Scientist: The target is a DUF1285 domain-containing protein from Bacillota, or possibly one domain of it: MYITEIKIGRDGKWYANGNEMFRLPIVNLFARHLERDENGGYYIHLREETFPVVVEDAPFYAIGIDESQEDLTLVFHDRQEMKITEPMKIHFVGDVPYITFRWEGDTRLSRGVYWRMSEYFEQRGDDIYIVPPKKN

The starting nanobody, numbered sequentially along its chain, is: EVQLLESGGGLVQPGGSLRLSCAASGRTSLILLMAWFRQAPGKERELVSEITIDGDTNYADSVKGRFTISRDNSKNTLYLQMNSLKPEDTAVYYCNAPPFYSRSGFEYWGQGTLVTVSS

Modelled complex:
Amino acid sequence: MYITEIKIGRDGKWYANGNEMFRLPIVNLFARHLERDENGGYYIHLREETFPVVVEDAPFYAIGIDESQEDLTLVFHDRQEMKITEPMKIHFVGDVPYITFRWEGDTRLSRGVYWRMSEYFEQRGDDIYIVPPKKN
Amino acid sequence: EVQLLESGGGLVQPGGSLRLSCAASGRTSLILLMAWFRQAPGKERELVSEITIDGDTNYADSVKGRFTISRDNSKNTLYLQMNSLKPEDTAVYYCNAPPFYSRSGFEYWGQGTLVTVSS
Repeated sequence: MYITEIKIGRDGKWYANGNEMFRLPIVNLFARHLERDENGGYYIHLREETFPVVVEDAPFYAIGIDESQEDLTLVFHDRQEMKITEPMKIHFVGDVPYITFRWEGDTRLSRGVYWRMSEYFEQRGDDIYIVPPKKN
Repeated sequence: EVQLLESGGGLVQPGGSLRLSCAASGRTSLILLMAWFRQAPGKERELVSEITIDGDTNYADSVKGRFTISRDNSKNTLYLQMNSLKPEDTAVYYCNAPPFYSRSGFEYWGQGTLVTVSS
């Protein structure tokens, strides 16, 4: 069986030939190797293989928050983590909130994360920012 | 279209060491995760350790600090260094290479190699 399509769905899940990828070490591996070309196309390069990736909405999804540290840390569907150490703009497409991990607006916030983050929101003009707690 | 062949099992005294190998052949370019499982008599098969092509590892709590998984990507060979062996480590050890996705019944498994830890 040949892999002809790898896709990140609107649900943030990864699919190979229409089948969900459940092996988290592989999903995490793919997500960490995700690249973007000059034309906005996504792909993975591992060893001698290159896999085009279809992204239906955003390549990354923040589904959780880790508040056990001094920093505000987001947890992604693919198990990557993102520390928010500086004010970060929320990009809205309609009512859907996105933030920046690697490429502008590339990370969708789940509804739950968005609401739990509200205590860190700060209006700056027409924009909303996530402002992490100050150290000291 | 991937074949996995384990070797290195045997009889060893408690406190001893063994090194298991698993040679992969066929379409190995799609093997991004390899694992060791074991099955003791009367027990269910359990994950011992796994390693990605990038070298990211996970270990079962029962073997942490005693077992070391590694792989040689140029030879498509998986290793398990087992030190400080205990009688409870007695099992058939299996090499595993799952596919990218959760398609039941299409994981690649070796035939197993027996490890017996006995005084």

Colleague: All structures and binding outcomes here are computed predictions rather than measurements.

Scientist: The first trial is R27K/N58K. The binder's Arg27 in CDR1 grazes target Tyr2, and its Asn58 in CDR2 grazes target Pro25. Might this variant be expected to bind more poorly?

Colleague: No, predicted binding is similar. Neither lysine keeps a steady contact, suggesting those light touches contribute little. The starting design remains the baseline.

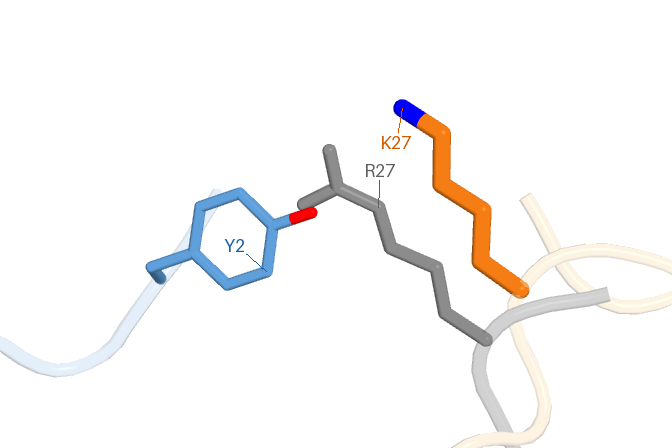
R27K near target Tyr2, with the old side chain gray, the new one orange and target residues blue. Dashes in these pictures mark polar contacts in a single prediction; the text goes by what most predictions agree on, which may be fewer bonds.

Scientist: In L33Q/Y101M, CDR1's Leu33 rests against target Pro25 and Ile26, and CDR3's Tyr101 against target Met1, Ala16 and Asn19. Is the pair expected to enhance or reduce affinity?

Colleague: It is expected to reduce it greatly, and no reliable binding arrangement emerges. Putting a polar amide against a hydrophobic patch and removing an aromatic ring could both be costly, but their effects can't be separated.

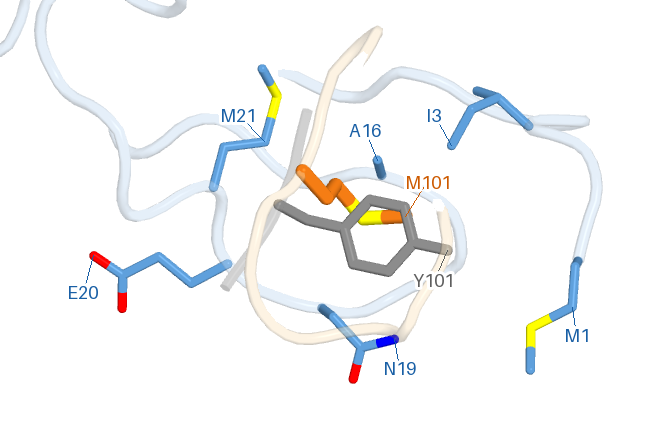
Y101M with target Met1, Ala16, Asn19 and neighbors.

Scientist: R27N/T52W replaces Arg27 again, along with CDR2's Thr52, which sits against target Pro25. Does it weaken or strengthen the predicted association?

Colleague: It weakens it sharply, leaving the binder's placement uncertain. Tryptophan may be too bulky beside that proline, though the asparagine could also contribute.

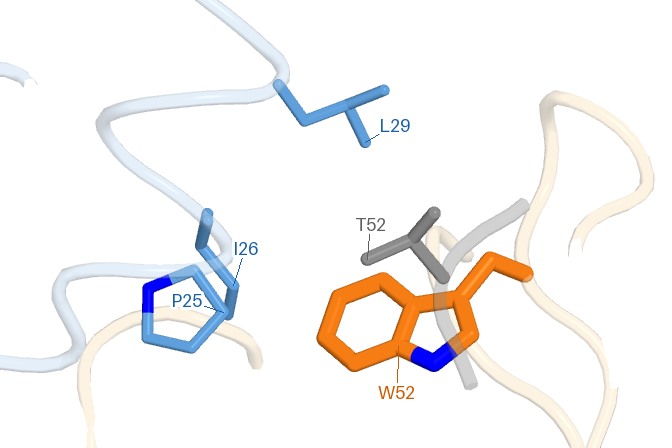
T52W with target Pro25, Ile26 and Leu29.

Scientist: Does T52I alone, at that same contact with target Pro25, improve predicted recognition?

Colleague: No, predicted recognition is far worse, again without a dependable docking geometry. Isoleucine is only modestly larger than threonine, so I infer that space here is tight.

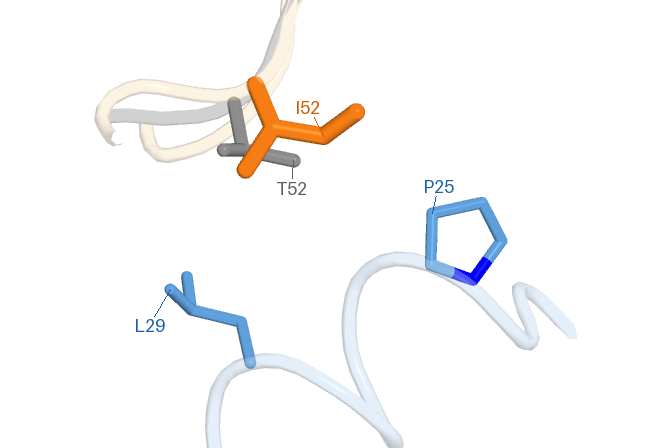
T52I with target Pro25 and Leu29.

Scientist: Next is E50N/S102L. CDR2's Glu50 forms a salt bridge with target Arg23. CDR3's Ser102 hydrogen-bonds to the backbone of target Glu20 and lies against target Phe22. Would this variant be preferred over the baseline?

Colleague: Yes, it is predicted to bind better and becomes the baseline. Asn50 only brushes target Pro25, and Leu102 brushes target Arg23. The binder's Tyr101 trades target Ala16 and Asn19 for Ile3. CDR3 may settle more favorably, but the contacts don't readily explain a gain despite the lost polar bonds.

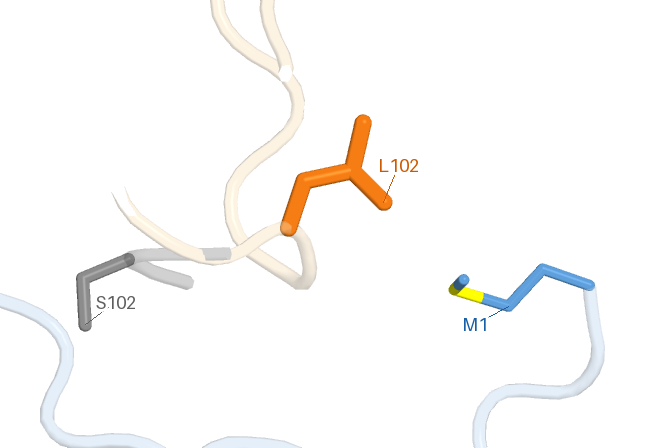
S102L near target Met1, with the old binder overlaid on the new pose.

Scientist: I53L/D54V alters CDR2. Ile53 contacts target Leu29 and Arg47. Asp54 lies against target Leu29 and His33, hydrogen-bonds to that histidine and forms a salt bridge with target Arg32. Might we expect poorer binding?

Colleague: Yes, poorer binding is expected. Leu53 retains only target Arg47, while Val54 keeps the packing but loses the polar bonds. Removing a carboxylate beside an arginine is a plausible cause, although the leucine's different branching may matter too.

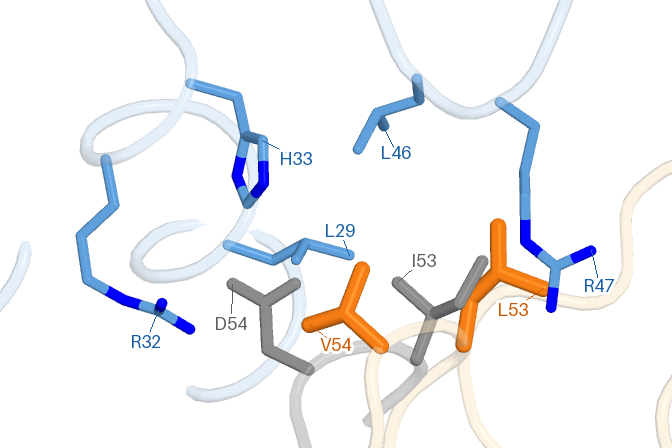
I53L/D54V with target Leu29, Arg32, His33, Leu46 and Arg47.

Scientist: T52V returns to the threonine against target Pro25. Is it expected to enhance or reduce affinity?

Colleague: Neither is expected, so the baseline stays. Val52 touches target Pro25 and Leu29. Valine is about threonine's size, which suggests that compactness matters more than the hydroxyl, although isoleucine and tryptophan were assessed on the earlier baseline.

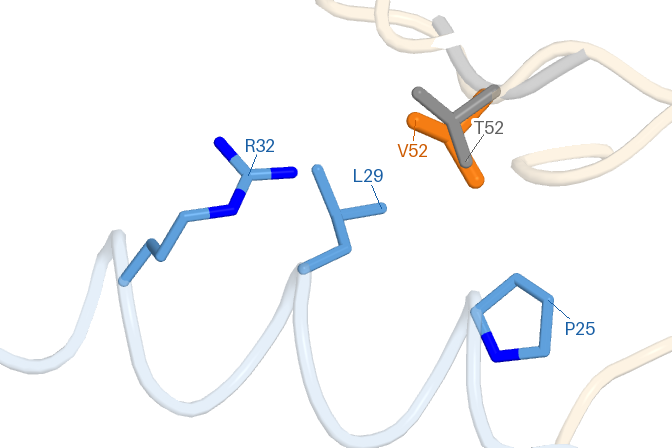
T52V with target Pro25, Leu29 and Arg32.

Scientist: In the current baseline, CDR1's Ser29 hydrogen-bonds to target Glu49, and CDR3's Arg103 leans on target Asn19. Does S29G/R103E weaken or strengthen the association?

Colleague: It strengthens the predicted association, and both substitutions carry forward. Gly29 has no lasting contact and Glu103 just reaches target Tyr2, but the binder shifts. Target Arg47 gains packing from the binder's Leu30, a backbone hydrogen bond with Ile53 and a salt bridge with Asp54, while Phe100 leaves target Ile26. The benefit probably comes from this repositioning, which can't be assigned to either substitution alone.

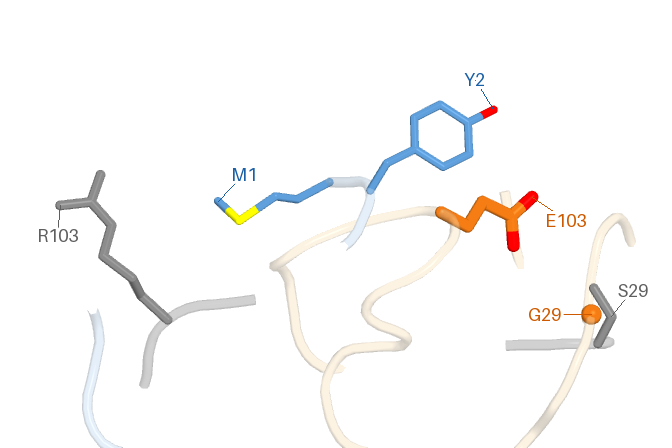
S29G/R103E with target Met1 and Tyr2, the old binder overlaid on the new pose.

Scientist: For L30G/D56Y, CDR1's Leu30 lies along target Arg47 and Glu49, and CDR2's Asp56 forms a salt bridge with target Arg32. Does recognition improve?

Colleague: No, predicted recognition is essentially unaffected. Gly30 loses contact, and Tyr56 rests against target Arg32. The binder moves, giving up the bonds from Ile53 and Asp54 to target Arg47, while Thr52 gains target Leu29 and Phe100 regains target Ile26. The new packing may offset the losses.

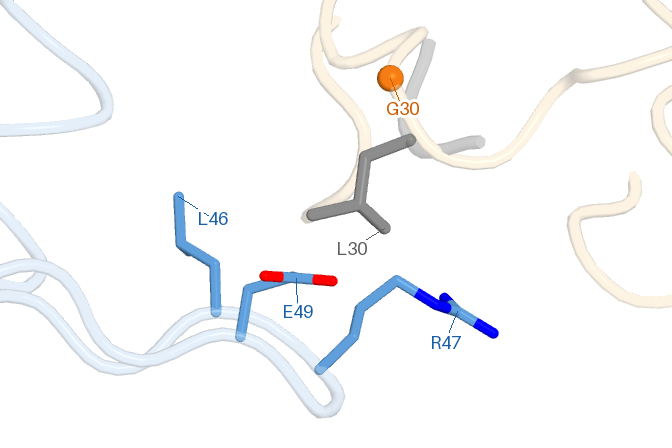
L30G with target Leu46, Arg47 and Glu49.

Scientist: F100I/G105S changes CDR3 residues that have no steady target contact in this comparison. Would it be preferred over the baseline?

Colleague: No, neither design is predicted to bind better. Ile100 skims target Ile3, and Ser105 makes no persistent contact. With little lost or gained, a similar outcome seems reasonable.

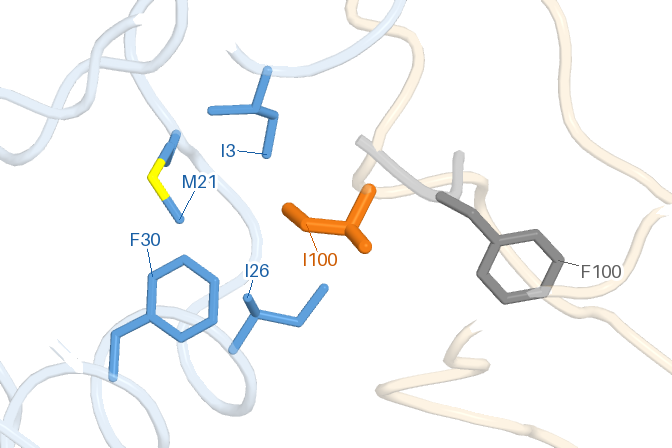
F100I with target Ile3, Met21, Ile26 and Phe30.

Scientist: CDR3's Pro98 sits against target Arg23. Might P98I be expected to bind more poorly?

Colleague: No, it is predicted to bind better and becomes the baseline. Ile98 keeps target Arg23 and also reaches Ile26. The branched hydrocarbon probably covers more of the hydrophobic surface on that target helix, and removing proline may also relax the loop.

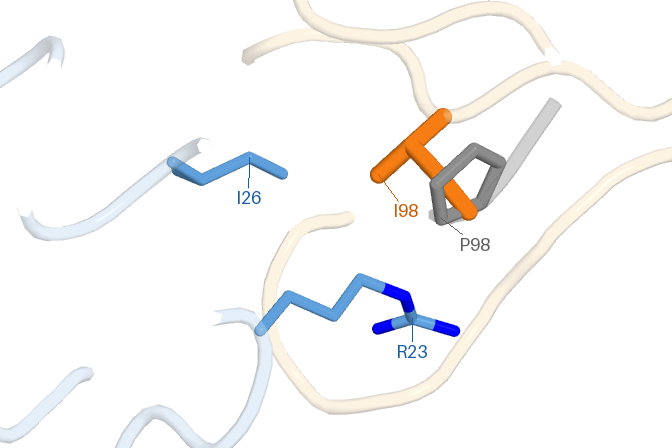
P98I with target Arg23 and Ile26.

Scientist: D54W/I98T replaces that isoleucine, which contacts target Arg23 and Ile26. It also replaces Asp54, which touches target Leu29, hydrogen-bonds to His33 and now forms salt bridges with Arg32 and Arg47. Is it expected to enhance or reduce affinity?

Colleague: A large reduction is expected. Trp54 spreads across target Leu29, Phe30, His33 and Leu46 and hydrogen-bonds to the target's His45 backbone, but the salt bridges disappear and the binder shifts. Thr98 hardly reaches its former partners. The tryptophan's broad contact apparently can't make up for the combined loss of charge pairing and packing at position 98.

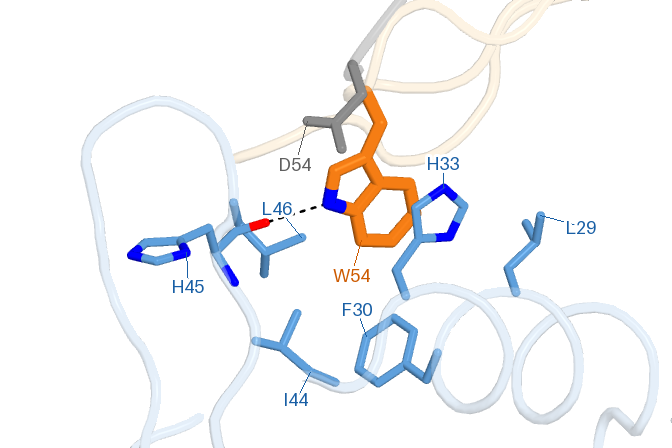
D54W with target Leu29, Phe30, His33 and Leu46, the old binder overlaid on the new pose.

Scientist: In L30Y/E103A, the binder's Leu30 contacts target Leu46, Arg47 and Glu49, while its Glu103 grazes target Ile3. Does the pair weaken or strengthen the association?

Colleague: It is predicted to do neither. Tyr30 keeps target Arg47 and Glu49, drops Leu46 and hydrogen-bonds to the Glu48 backbone. Ala103 nestles against target Met1, with a hydrogen bond between their backbones. Both sites seem adaptable, and the glutamate's charge looks dispensable.

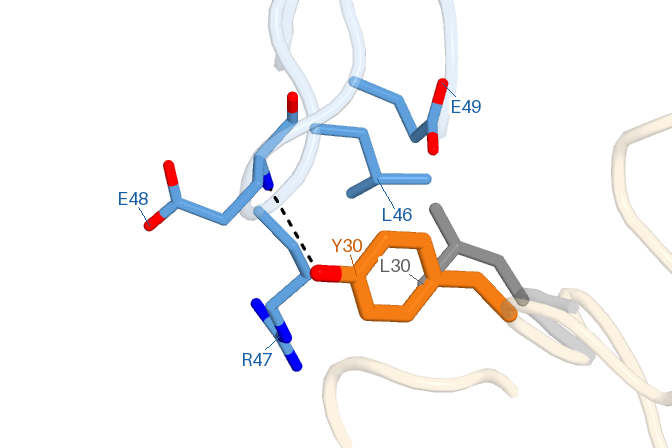
L30Y with target Leu46, Arg47, Glu48 and Glu49.

Scientist: CDR3's Phe106 makes only glancing contact with target Arg23. Does F106L improve recognition?

Colleague: No, predicted recognition is about the same. Leucine touches that arginine just as lightly, so the ring probably adds little to the interface.

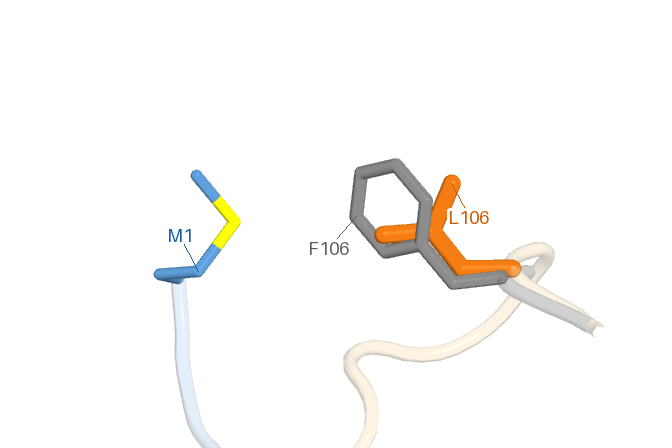
F106L with target Met1.

Scientist: Next is L33R/F100Y. The binder's Leu33 covers target Pro25 and Ile26, and its Phe100 now meets target Phe30 and Phe51. Would this variant be preferred?

Colleague: No, the baseline is predicted to bind far better. Tyr100 keeps both aromatic partners and adds target Ile3, but Arg33 scarcely touches target Ile26. The binder's Thr52 also loses target Pro25, and Leu30 loses target Leu46 and Arg47. I suspect the arginine, though this pair can't establish that.

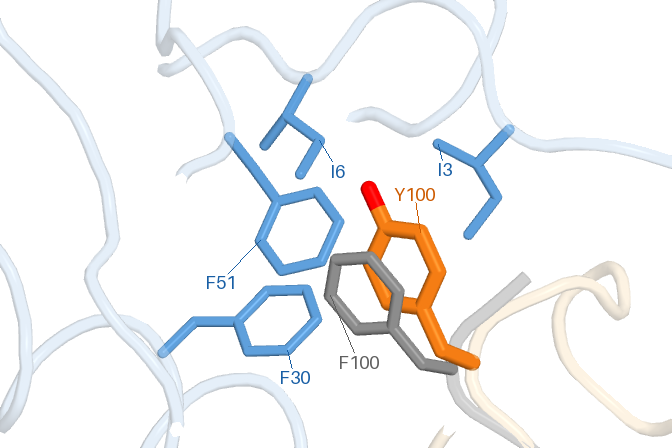
F100Y with target Ile3, Ile6, Phe30 and Phe51.

Scientist: Might L33R alone, replacing the leucine against target Pro25 and Ile26, be expected to bind more poorly?

Colleague: Yes, much poorer binding is expected, so the arginine suffices for a large loss. It again only grazes target Ile26, and the same Thr52 and Leu30 contacts vanish. A long, charged side chain probably suits neither this hydrophobic patch nor the nearby target Arg23. The earlier glutamine variant also fits a need for nonpolar character here.

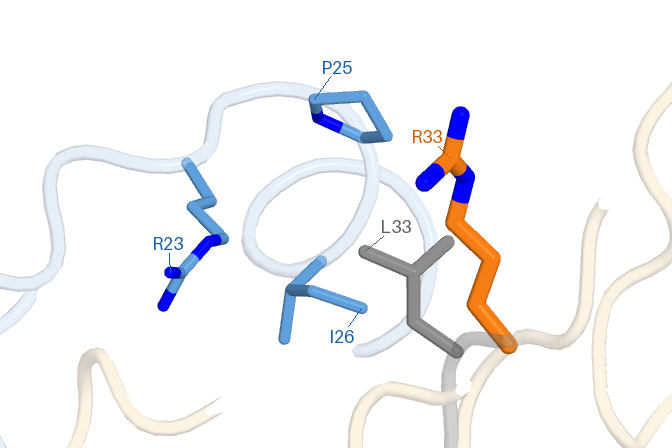
L33R with target Arg23, Pro25 and Ile26.

Scientist: L102S restores the original serine where the binder's Leu102 now skims target Met1 and Tyr2. Is it expected to enhance or reduce affinity?

Colleague: Neither is expected, and leucine stays. Serine makes the same faint contacts, although the binder's Tyr101 loses a backbone hydrogen bond with target Ile3. This hints that E50N mattered more in the earlier pair, but the design has changed since then.

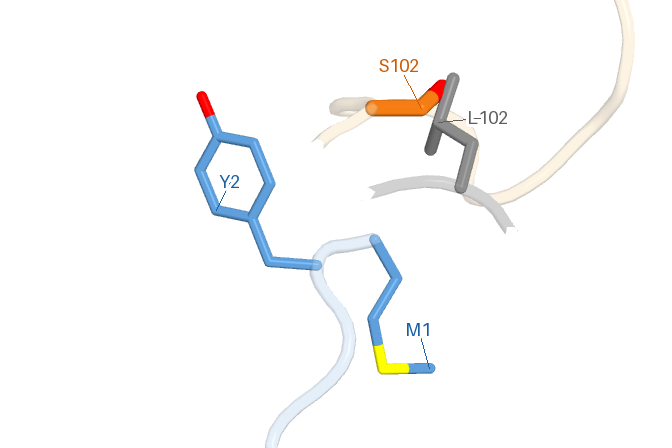
L102S with target Met1 and Tyr2.

Scientist: Which design comes out best overall?

Colleague: The one carrying S29G/E50N/P98I/S102L/R103E. It has a confidently modelled interface and is predicted to bind far better than the starting nanobody: EVQLLESGGGLVQPGGSLRLSCAASGRTGLILLMAWFRQAPGKERELVSNITIDGDTNYADSVKGRFTISRDNSKNTLYLQMNSLKPEDTAVYYCNAIPFYLESGFEYWGQGTLVTVSS

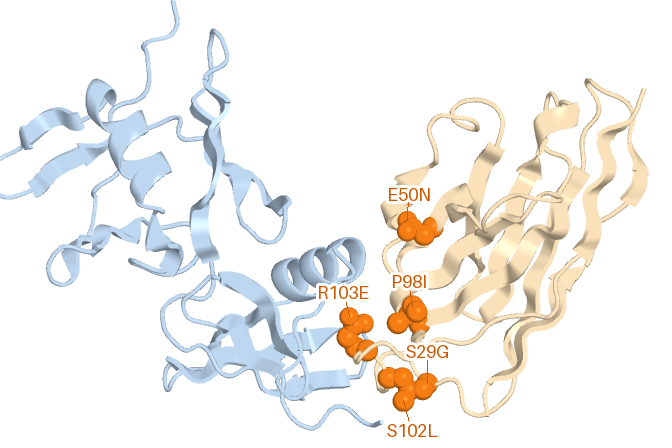
The final complex, with the target pale blue, the binder pale orange and side chains that differ from the start as orange spheres.

Scientist: What does this target want from a binder?

Colleague: The predictions favor hydrophobic coverage of the target helix bearing Pro25, Ile26, Leu29 and Phe30. The binder's Leu33 and Ile98 have the clearest support, with Leu32 and Ile53 extending the coverage. Position 52 suits a compact threonine or valine.

Beside that patch, they favor Asp54 facing target Arg32, His33 and Arg47, although it was only replaced alongside other substitutions. The binder's Asp56 and Glu107 pair with target Arg32 and Arg23, but not every salt bridge is needed, as the variants replacing Glu50 and Asp56 suggest. In CDR3, Phe100 meets target Phe30 and Phe51, though isoleucine was tolerated on an earlier baseline, and Tyr101 lies against the target's N-terminus. Binder positions 30, 102, 103 and 106 appear permissive.

The predictions argue against charged or polar residues at binder position 33, anything larger than valine at 52, and trading the carboxylate at 54 for hydrophobic contact.